# Side-chain chemistry at the interface between a minibinder and MntR

A surface crowded with glutamates poses a particular chemical problem. Carboxylates are well solvated, and a binder that covers them must repay the loss of that water while also fitting the nonpolar side chains among them. The site considered here, on the bacterial transcriptional regulator MntR, is such a surface.

The target sequence is: MVSSESLEMYLETILLLEKSHGHAHGVEIARELGVSKASVTKAMKKLQTRGFIYKESYGTITLTERGMELSSSIYKKHELIKRYLMHSLNLEESEAEENACRMEHIVTDSFIKAAKTYLESQDILFR

The starting binder, with 64 residues and three helices, is: MTEAEAEEAIREYRAAARAAGYSPERIRRYEEYLRRLAKRAEGDPDLKMRFMFSHRRLIFSIEQ

In silico complex, binder last:
Amino acid sequence: MVSSESLEMYLETILLLEKSHGHAHGVEIARELGVSKASVTKAMKKLQTRGFIYKESYGTITLTERGMELSSSIYKKHELIKRYLMHSLNLEESEAEENACRMEHIVTDSFIKAAKTYLESQDILFR
Amino acid sequence: MTEAEAEEAIREYRAAARAAGYSPERIRRYEEYLRRLAKRAEGDPDLKMRFMFSHRRLIFSIEQ
């Protein structure tokens, strides 16, 4: 079963592979996520239908403009939540990382806006 | 996920973190986090996927 959170993890993985290696392939995605090729194929079909990726020759997966926007947004939410938890609640770094991973797919936009406002008032995001 | 799979991923993280000069304490705390995730992921494919993603994100963080 491929959930909305699961699809977002696939999309983020494509982003990370592109930034690390300059490319993303279905076999790499399967390896990195510890899932079957069939699961990757199913997830890529859903992402393609939603306009987030294209498939190219030799199994290359490329983010569309919409895919880049969404994956970057999810990545930035993770970093924002992690910093918020560390600075507002004094959570230890690895604990903040764990909670950011749990929260990034489910928090509301108003939560993110409030967290960002807090961090800006403390001059954390740009120092 | 199996214990062997988890330990392989943790070794990859440790090697990358050491190469980047992270302190032993920082590495130990992140390894503990990964081990907690791996324990929860025993026999759960969805949680295995989350473990593998978290592991990749940590390595990516080292590289930026």
């Amino acid at each position: 079963m491929v959930s909305s959170e699961s699809l977002e993890m696939y999309l983020e993985t494509i982003l990370l592979l592109e930034k690390s290696h300059g490319h993303a392939h279905g076999v790499e995605i399967a390896r990195e996520l510890g899932v079957s090729k069939a699961s990757v194929t199913k997830a890529m079909k859903k992402l393609q239908t939603r306009g987030f990726i294209y498939k190219e020759s030799y199994g290359t997966i490329t983010l569309t403009e919409r895919g880049m926007e969404l994956s970057s947004s999810i990545y930035k939410k993770h970093e924002l939540i992690k910093r918020y938890l560390m600075h507002s609640l004094n959570l230890e770094e690895s604990e903040a990382e764990e909670n950011a991973c749990r929260m990034e797919h489910i928090v509301t936009d108003s939560f993110i806006k409030a967290a960002k406002t807090y961090l800006e008032s403390q001059d954390i995001l740009f120092r | 996920m199996t214990e062997a799979e988890a330990e392989e991923a943790i070794r990859e993280y440790r090697a990358a973190a050491r190469a980047a000069g992270y302190s032993p304490e920082r590495i130990r705390r992140y390894e503990e986090y990964l081990r907690r995730l791996a324990k929860r992921a025993e026999g759960d494919p969805d949680l295995k996927m989350r473990f593998m993603f978290s592991h990749r994100r940590l390595i990516f963080s080292i590289e930026q």

All structures and effects described here are computational predictions, and none has been confirmed by experiment. Each design is made from, and compared with, the best one so far, called the parent.

## The third helix and its approach

The first design combines Arg26Met, Met49Trp and Arg57Pro. In the parent, Arg26 of the second helix pairs with target Glu93. On the third helix, Met49 lies among target Ser6, Met9, Tyr10, Leu33 and Val35, while Arg57 pairs with target Glu12 and Glu79 and touches Tyr75 and His78. The predicted effect is strongly negative. No reliable binding arrangement emerges, and lost charge, added bulk and a proline within a helix are all plausible causes.

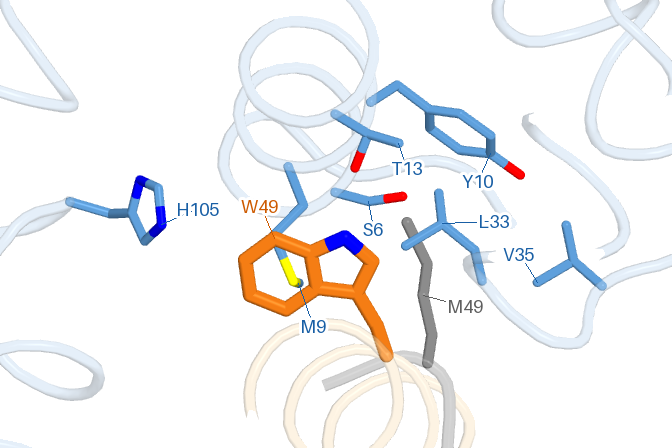
Met49Trp, overlaid on the parent's pose near target Met9, Tyr10, Leu33 and Val35, with the old side chain gray, the new one orange and target residues blue. The close-ups each come from a single predicted structure, whose polar contacts are dashed; some don't hold up in repeat predictions, and the text doesn't count them.

Phe53Leu, Arg57Gln and Phe60Leu alter that same arginine and the aromatic rings flanking it. Binder Phe53 rests against target Met9, Glu12 and Leu33, and Phe60 against target Leu16, Lys19 and Tyr75. The modelled interface deteriorates sharply, and the binder cannot be placed with confidence. Losing nonpolar surface and a charge together may leave the helix poorly anchored.

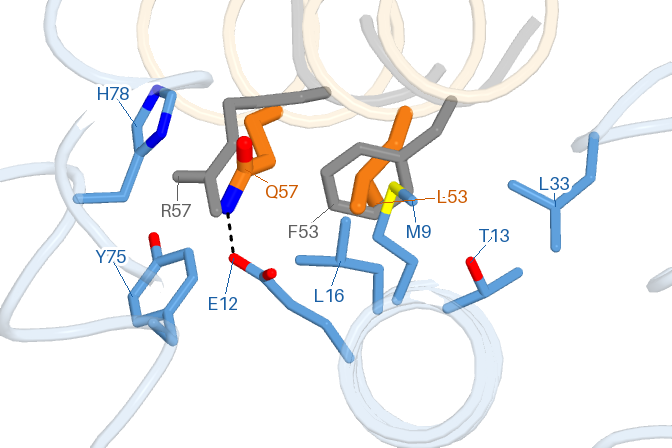
Arg57Gln and Phe53Leu, with target Met9, Glu12, Leu33, Tyr75 and His78.

Gly43Lys changes the loop leading into the third helix, at a position without lasting target contact. This design is a poorer predicted binder. The lysine finds no partner, and binder Tyr30 loses its hydrogen bonds to target Lys82 and Glu93. Local contacts do not explain the result, although the loop may need the backbone freedom of glycine.

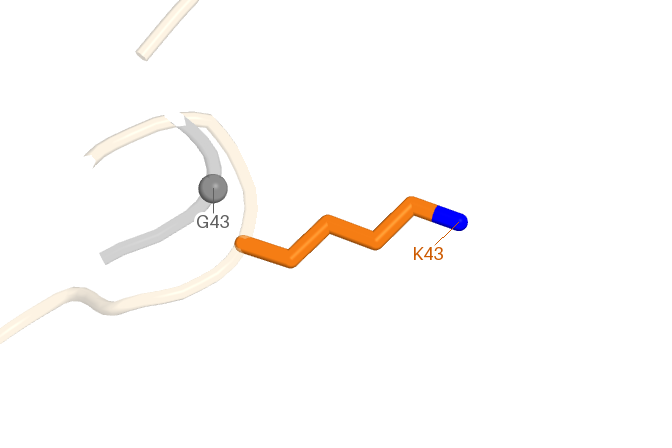
Gly43Lys, with no target residue near enough to be drawn.

Met49Trp next appears alone, replacing the flexible side chain that sits among target Ser6, Met9, Tyr10, Leu33 and Val35. The predicted effect is large and negative, leaving no dependable model of the complex. A rigid indole is probably too bulky for this niche, and could suffice to explain the first design's result.

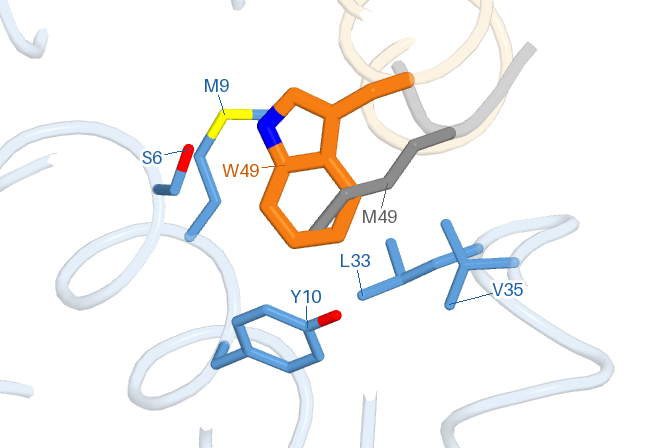
Met49Trp among target Ser6, Met9, Tyr10, Leu33 and Val35.

## The tyrosines of the second helix

Tyr33Val removes a binder ring that lies across target Glu97 and Glu98. The modelled interface deteriorates. Valine makes no persistent contact, and binder Arg29 loses its salt bridge to target Glu92, although Leu37 settles against target Glu98. The short, branched side chain presumably lacks the reach of tyrosine.

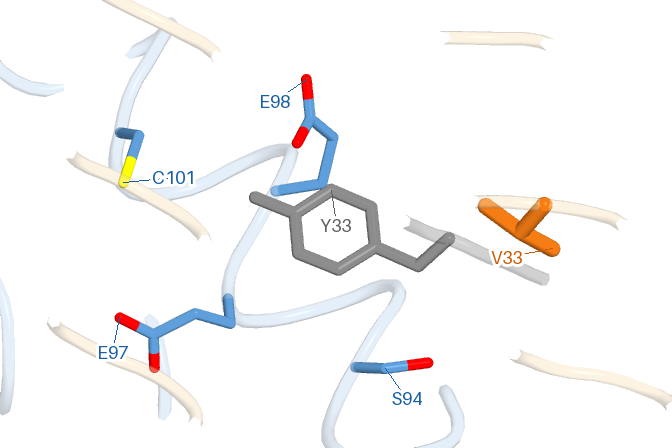
Tyr33Val beside target Ser94, Glu97, Glu98 and Cys101.

The next design carries Tyr30Lys, Lys48Arg and Met52Phe. The parent's Tyr30 hydrogen-bonds to target Lys82 and Glu93 and covers Ser94 and Glu97; Lys48 touches target Gly34, and Met52 meets target Glu32 and Leu33. The result is a much poorer predicted binder. Lys30 pairs with target Glu93, Arg48 hydrogen-bonds to the Gly34 backbone, and Phe52 contacts Leu33 and Gly34. These new interactions apparently cannot offset the lost packing, though no single substitution can be blamed.

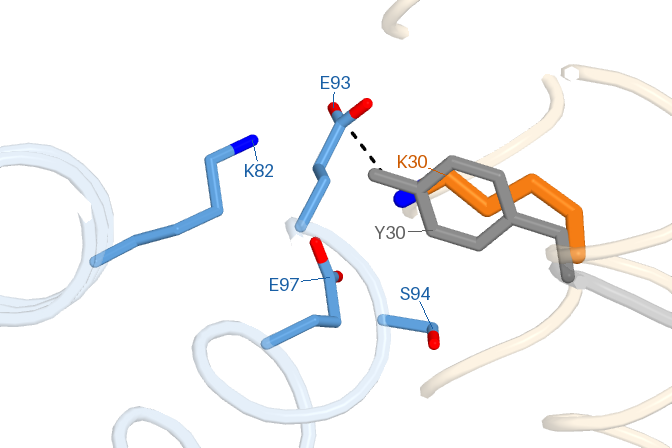
Tyr30Lys with target Lys82, Glu93, Ser94 and Glu97.

## The region around target Glu32 and Leu33

Glu12Arg reverses a charge on the binder's first helix, where the glutamate has no stable contact with MntR. The predicted effect is positive, and this design becomes the parent. Arg12 only grazes target Glu32. Elsewhere, binder Ser61 gains a hydrogen bond to target Tyr75 and Arg57 reaches target Leu16, while Tyr30 loses its hydrogen bonds. With so little direct contact, a better charge match to the acidic surface is the likely explanation.

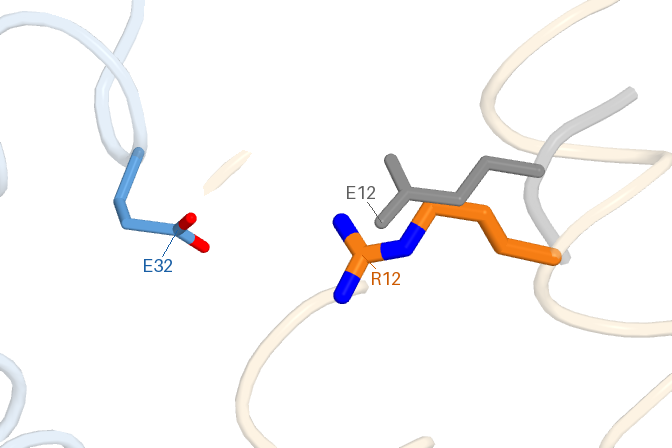
Binder Glu12Arg near target Glu32.

Phe53Leu is now made alone, shrinking the side chain that contacts target Met9, Glu12 and Leu33. Relative to the new parent, the modelled interface deteriorates. Leucine still meets target Met9 and Glu12, but both it and binder Met49 lose touch with Leu33. Thinner nonpolar packing may be responsible, and the return of the Tyr30 hydrogen bonds does not compensate.

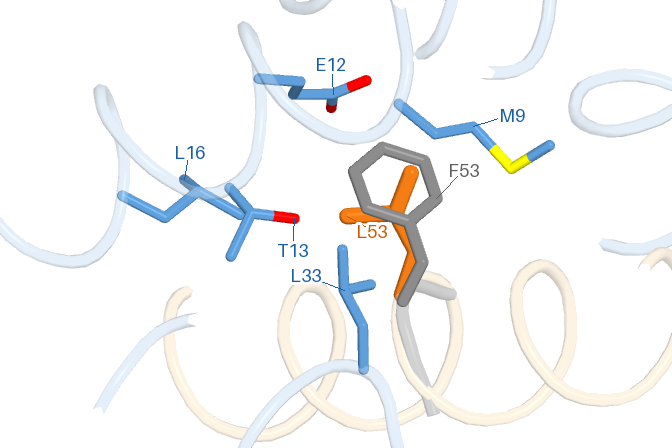
Phe53Leu with target Met9, Glu12 and Leu33.

Phe53Leu is then combined with Arg29Lys and Leu37Phe on the second helix, where Arg29 forms a salt bridge with target Glu92 and Leu37 just brushes target Glu98. This design is a better predicted binder and becomes the parent, carrying all three substitutions forward alongside Arg12. Lys29 lies against Glu92 without the salt bridge, Phe37 has no steady target partner, and Leu53 keeps target Met9 and Glu12. The contacts do not explain the gain. Since Phe53Leu alone is unfavorable, one or both companions probably matter, perhaps by adjusting how the binder's helices fit together.

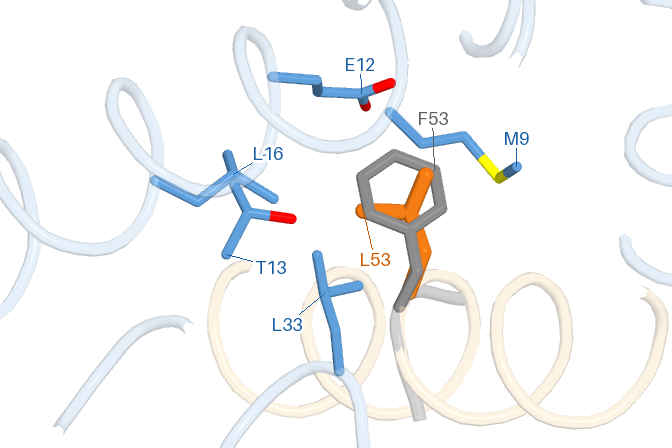
Phe53Leu in the combined design, with target Met9, Glu12, Thr13, Leu16 and Leu33.

## The acidic helix and neighboring contacts

Tyr33Asp, Lys48Glu and Leu53Met come together next. In the parent, Tyr33 covers target Glu97 and Glu98, Lys48 touches target Gly34, and Leu53 meets target Met9 and Glu12. A strongly negative predicted effect follows, with no trustworthy placement of the binder. Repulsion between the added carboxylates and the acidic target is a reasonable inference, while the methionine's contribution is unknown.

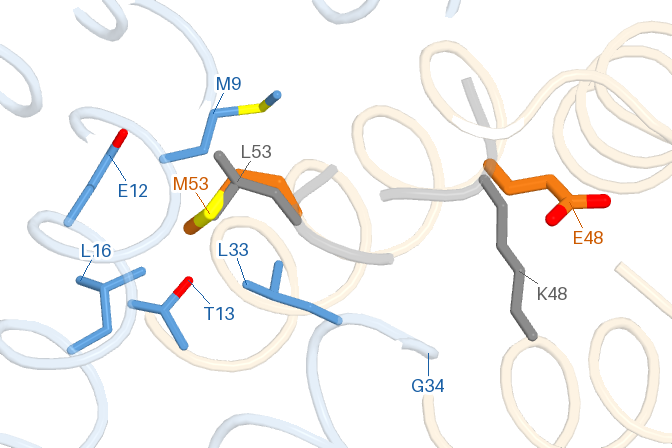
Leu53Met and Lys48Glu, with target Met9, Glu12, Leu33 and Gly34.

Arg12Leu, Tyr33Gln and Ser54Ala span all three helices. In this parent Arg12 forms a full salt bridge with target Glu32, Tyr33 lies over target Glu97 and Glu98, and Ser54 skims target Glu97 and Cys101. The modelled interface deteriorates greatly. Leu12 holds no contact, Gln33 shifts to target Glu92 and the backbone of Glu93 and Ser94, and Ala54 touches Glu97. Binder Arg26 also loses target Glu93. The missing charge and a displaced second helix may both contribute.

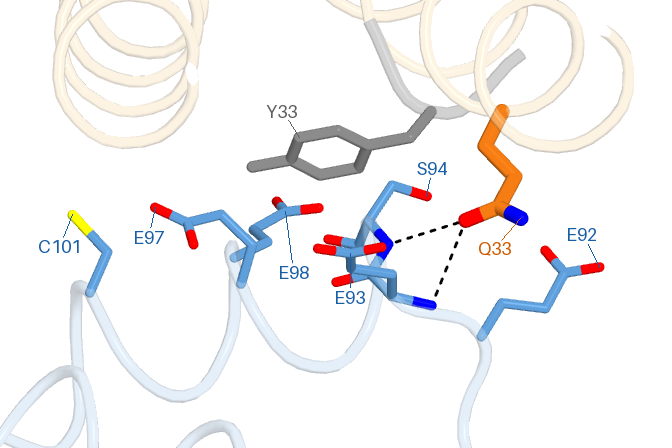
Tyr33Gln with target Glu92, Glu93, Ser94, Glu97 and Glu98.

Arg36Phe replaces the binder arginine that bridges target Glu95 and Glu98. This design is a far poorer predicted binder. Phenylalanine does not engage the target, and binder Lys29 and Tyr30 lose interactions too. These carboxylates appear to call for a cationic partner, which a neutral ring cannot supply.

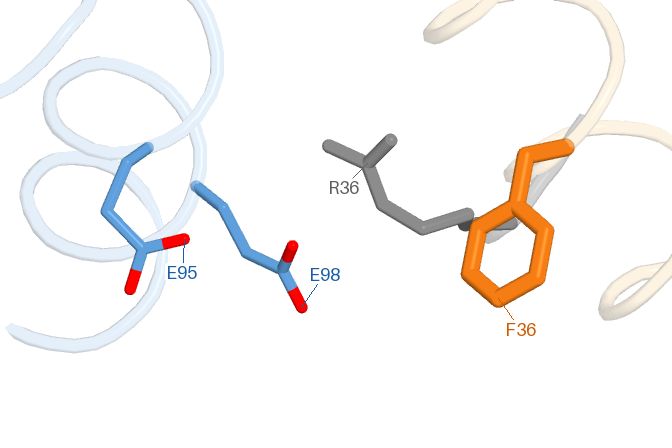
Arg36Phe beside target Glu95 and Glu98.

Another design joins Tyr33Arg, at the ring over target Glu97 and Glu98, with Arg40Gln and Arg56Leu. Binder Arg40 lies against the like-charged target Arg102, while Arg56 pairs with target Glu32, hydrogen-bonds to Ser20 and touches Leu16. The predicted effect is severely negative, and the geometry of the complex is uncertain. Any relief of repulsion at position 40 seems outweighed by the loss of the ring and the Arg56 network.

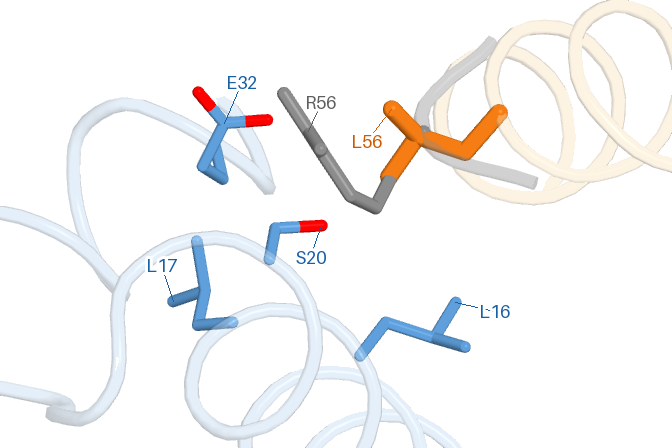
Arg56Leu, overlaid on the parent's pose, with target Leu16, Leu17, Ser20 and Glu32.

Tyr30Gly deletes the side chain that hydrogen-bonds to target Lys82 and Glu93 and covers Ser94 and Glu97. The modelled interface deteriorates. Glycine retains only marginal contact with Ser94, and binder Arg36 loses its salt bridge to target Glu95. Lost packing and a more flexible helix are both likely costs.

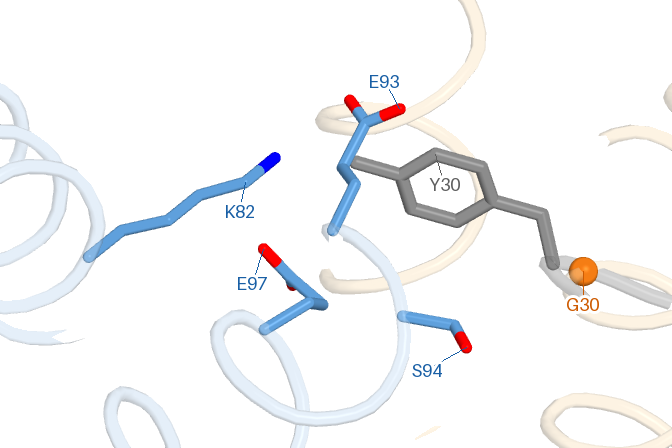
Tyr30Gly with target Lys82, Glu93, Ser94 and Glu97.

## The flanks of the interface

Arg40Asp, Arg50Ala and Phe60Leu alter widely spaced contacts. Binder Arg40 adjoins target Arg102; Arg50 pairs with target Glu5, hydrogen-bonds to His105 and touches Met9; and Phe60 rests on target Leu16, Lys19 and Tyr75. The combination is a much poorer predicted binder, with no well-defined bound arrangement. Although aspartate might complement Arg102, the reduced positive charge and packing probably dominate. Phe60Leu occurs in two unfavorable combinations, neither of which isolates its effect.

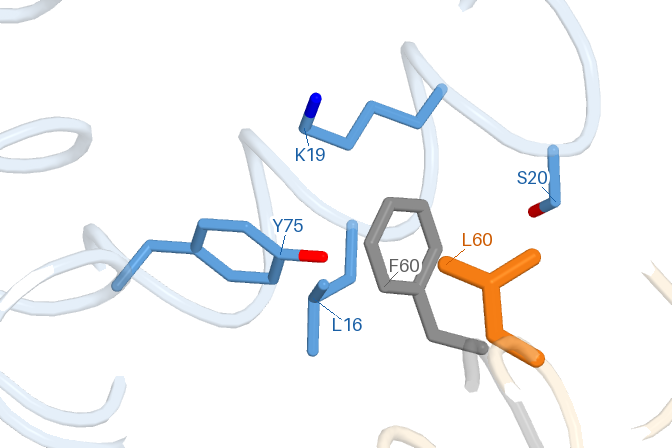
Phe60Leu with target Leu16, Lys19, Ser20 and Tyr75.

Arg12Glu restores the binder's original residue in place of the arginine paired with target Glu32. The predicted effect is large and negative. The glutamate makes no lasting contact, and binder Lys29 and Tyr30 again lose interactions. Read alongside the earlier Glu12Arg design, this supports a preference for positive over negative charge here.

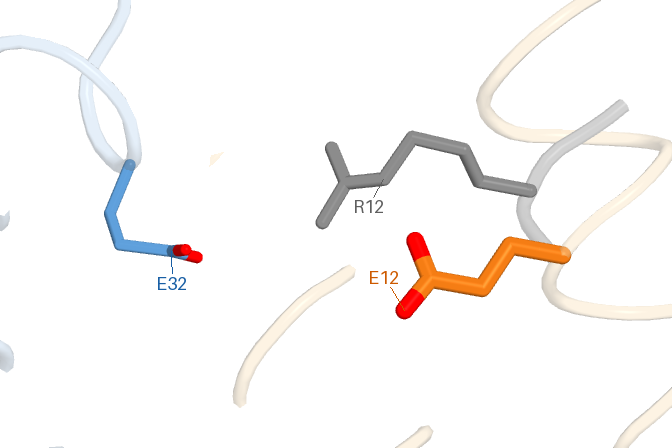
Binder Arg12Glu near target Glu32.

## The interface as a whole

The best design overall carries Glu12Arg, Arg29Lys, Leu37Phe and Phe53Leu, and is a far better predicted binder than the starting one.

Its sequence is: MTEAEAEEAIRRYRAAARAAGYSPERIRKYEEYLRRFAKRAEGDPDLKMRFMLSHRRLIFSIEQ

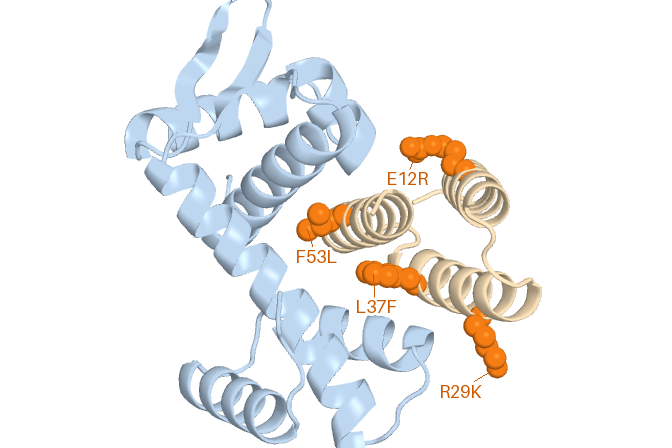
The whole final complex, with the target pale blue, the binder pale orange and side chains that differ from the start as orange spheres.

The predictions favor a binder that meets the glutamates of MntR with long, cationic side chains. The clearest cases are binder Arg12, opposite target Glu32, and Arg36, opposite target Glu95 and Glu98. Binder Arg26, Arg50, Arg56 and Arg57 form further salt bridges, although they are changed only in combinations. Tyrosines are favored at binder positions 30 and 33, where their rings lie along the acidic helix.

On the third helix, the predictions favor nonpolar side chains of fitting size, notably methionine at 49 against target Met9, Tyr10 and Val35, with binder Met52 and Phe60 extending the packing. Leucine at 53 is favored only in the company of Lys29 and Phe37. The changes to avoid are tryptophan at 49, lysine in place of the loop glycine, truncation of either tyrosine, and removal or reversal of the positive charges that face the target's carboxylates.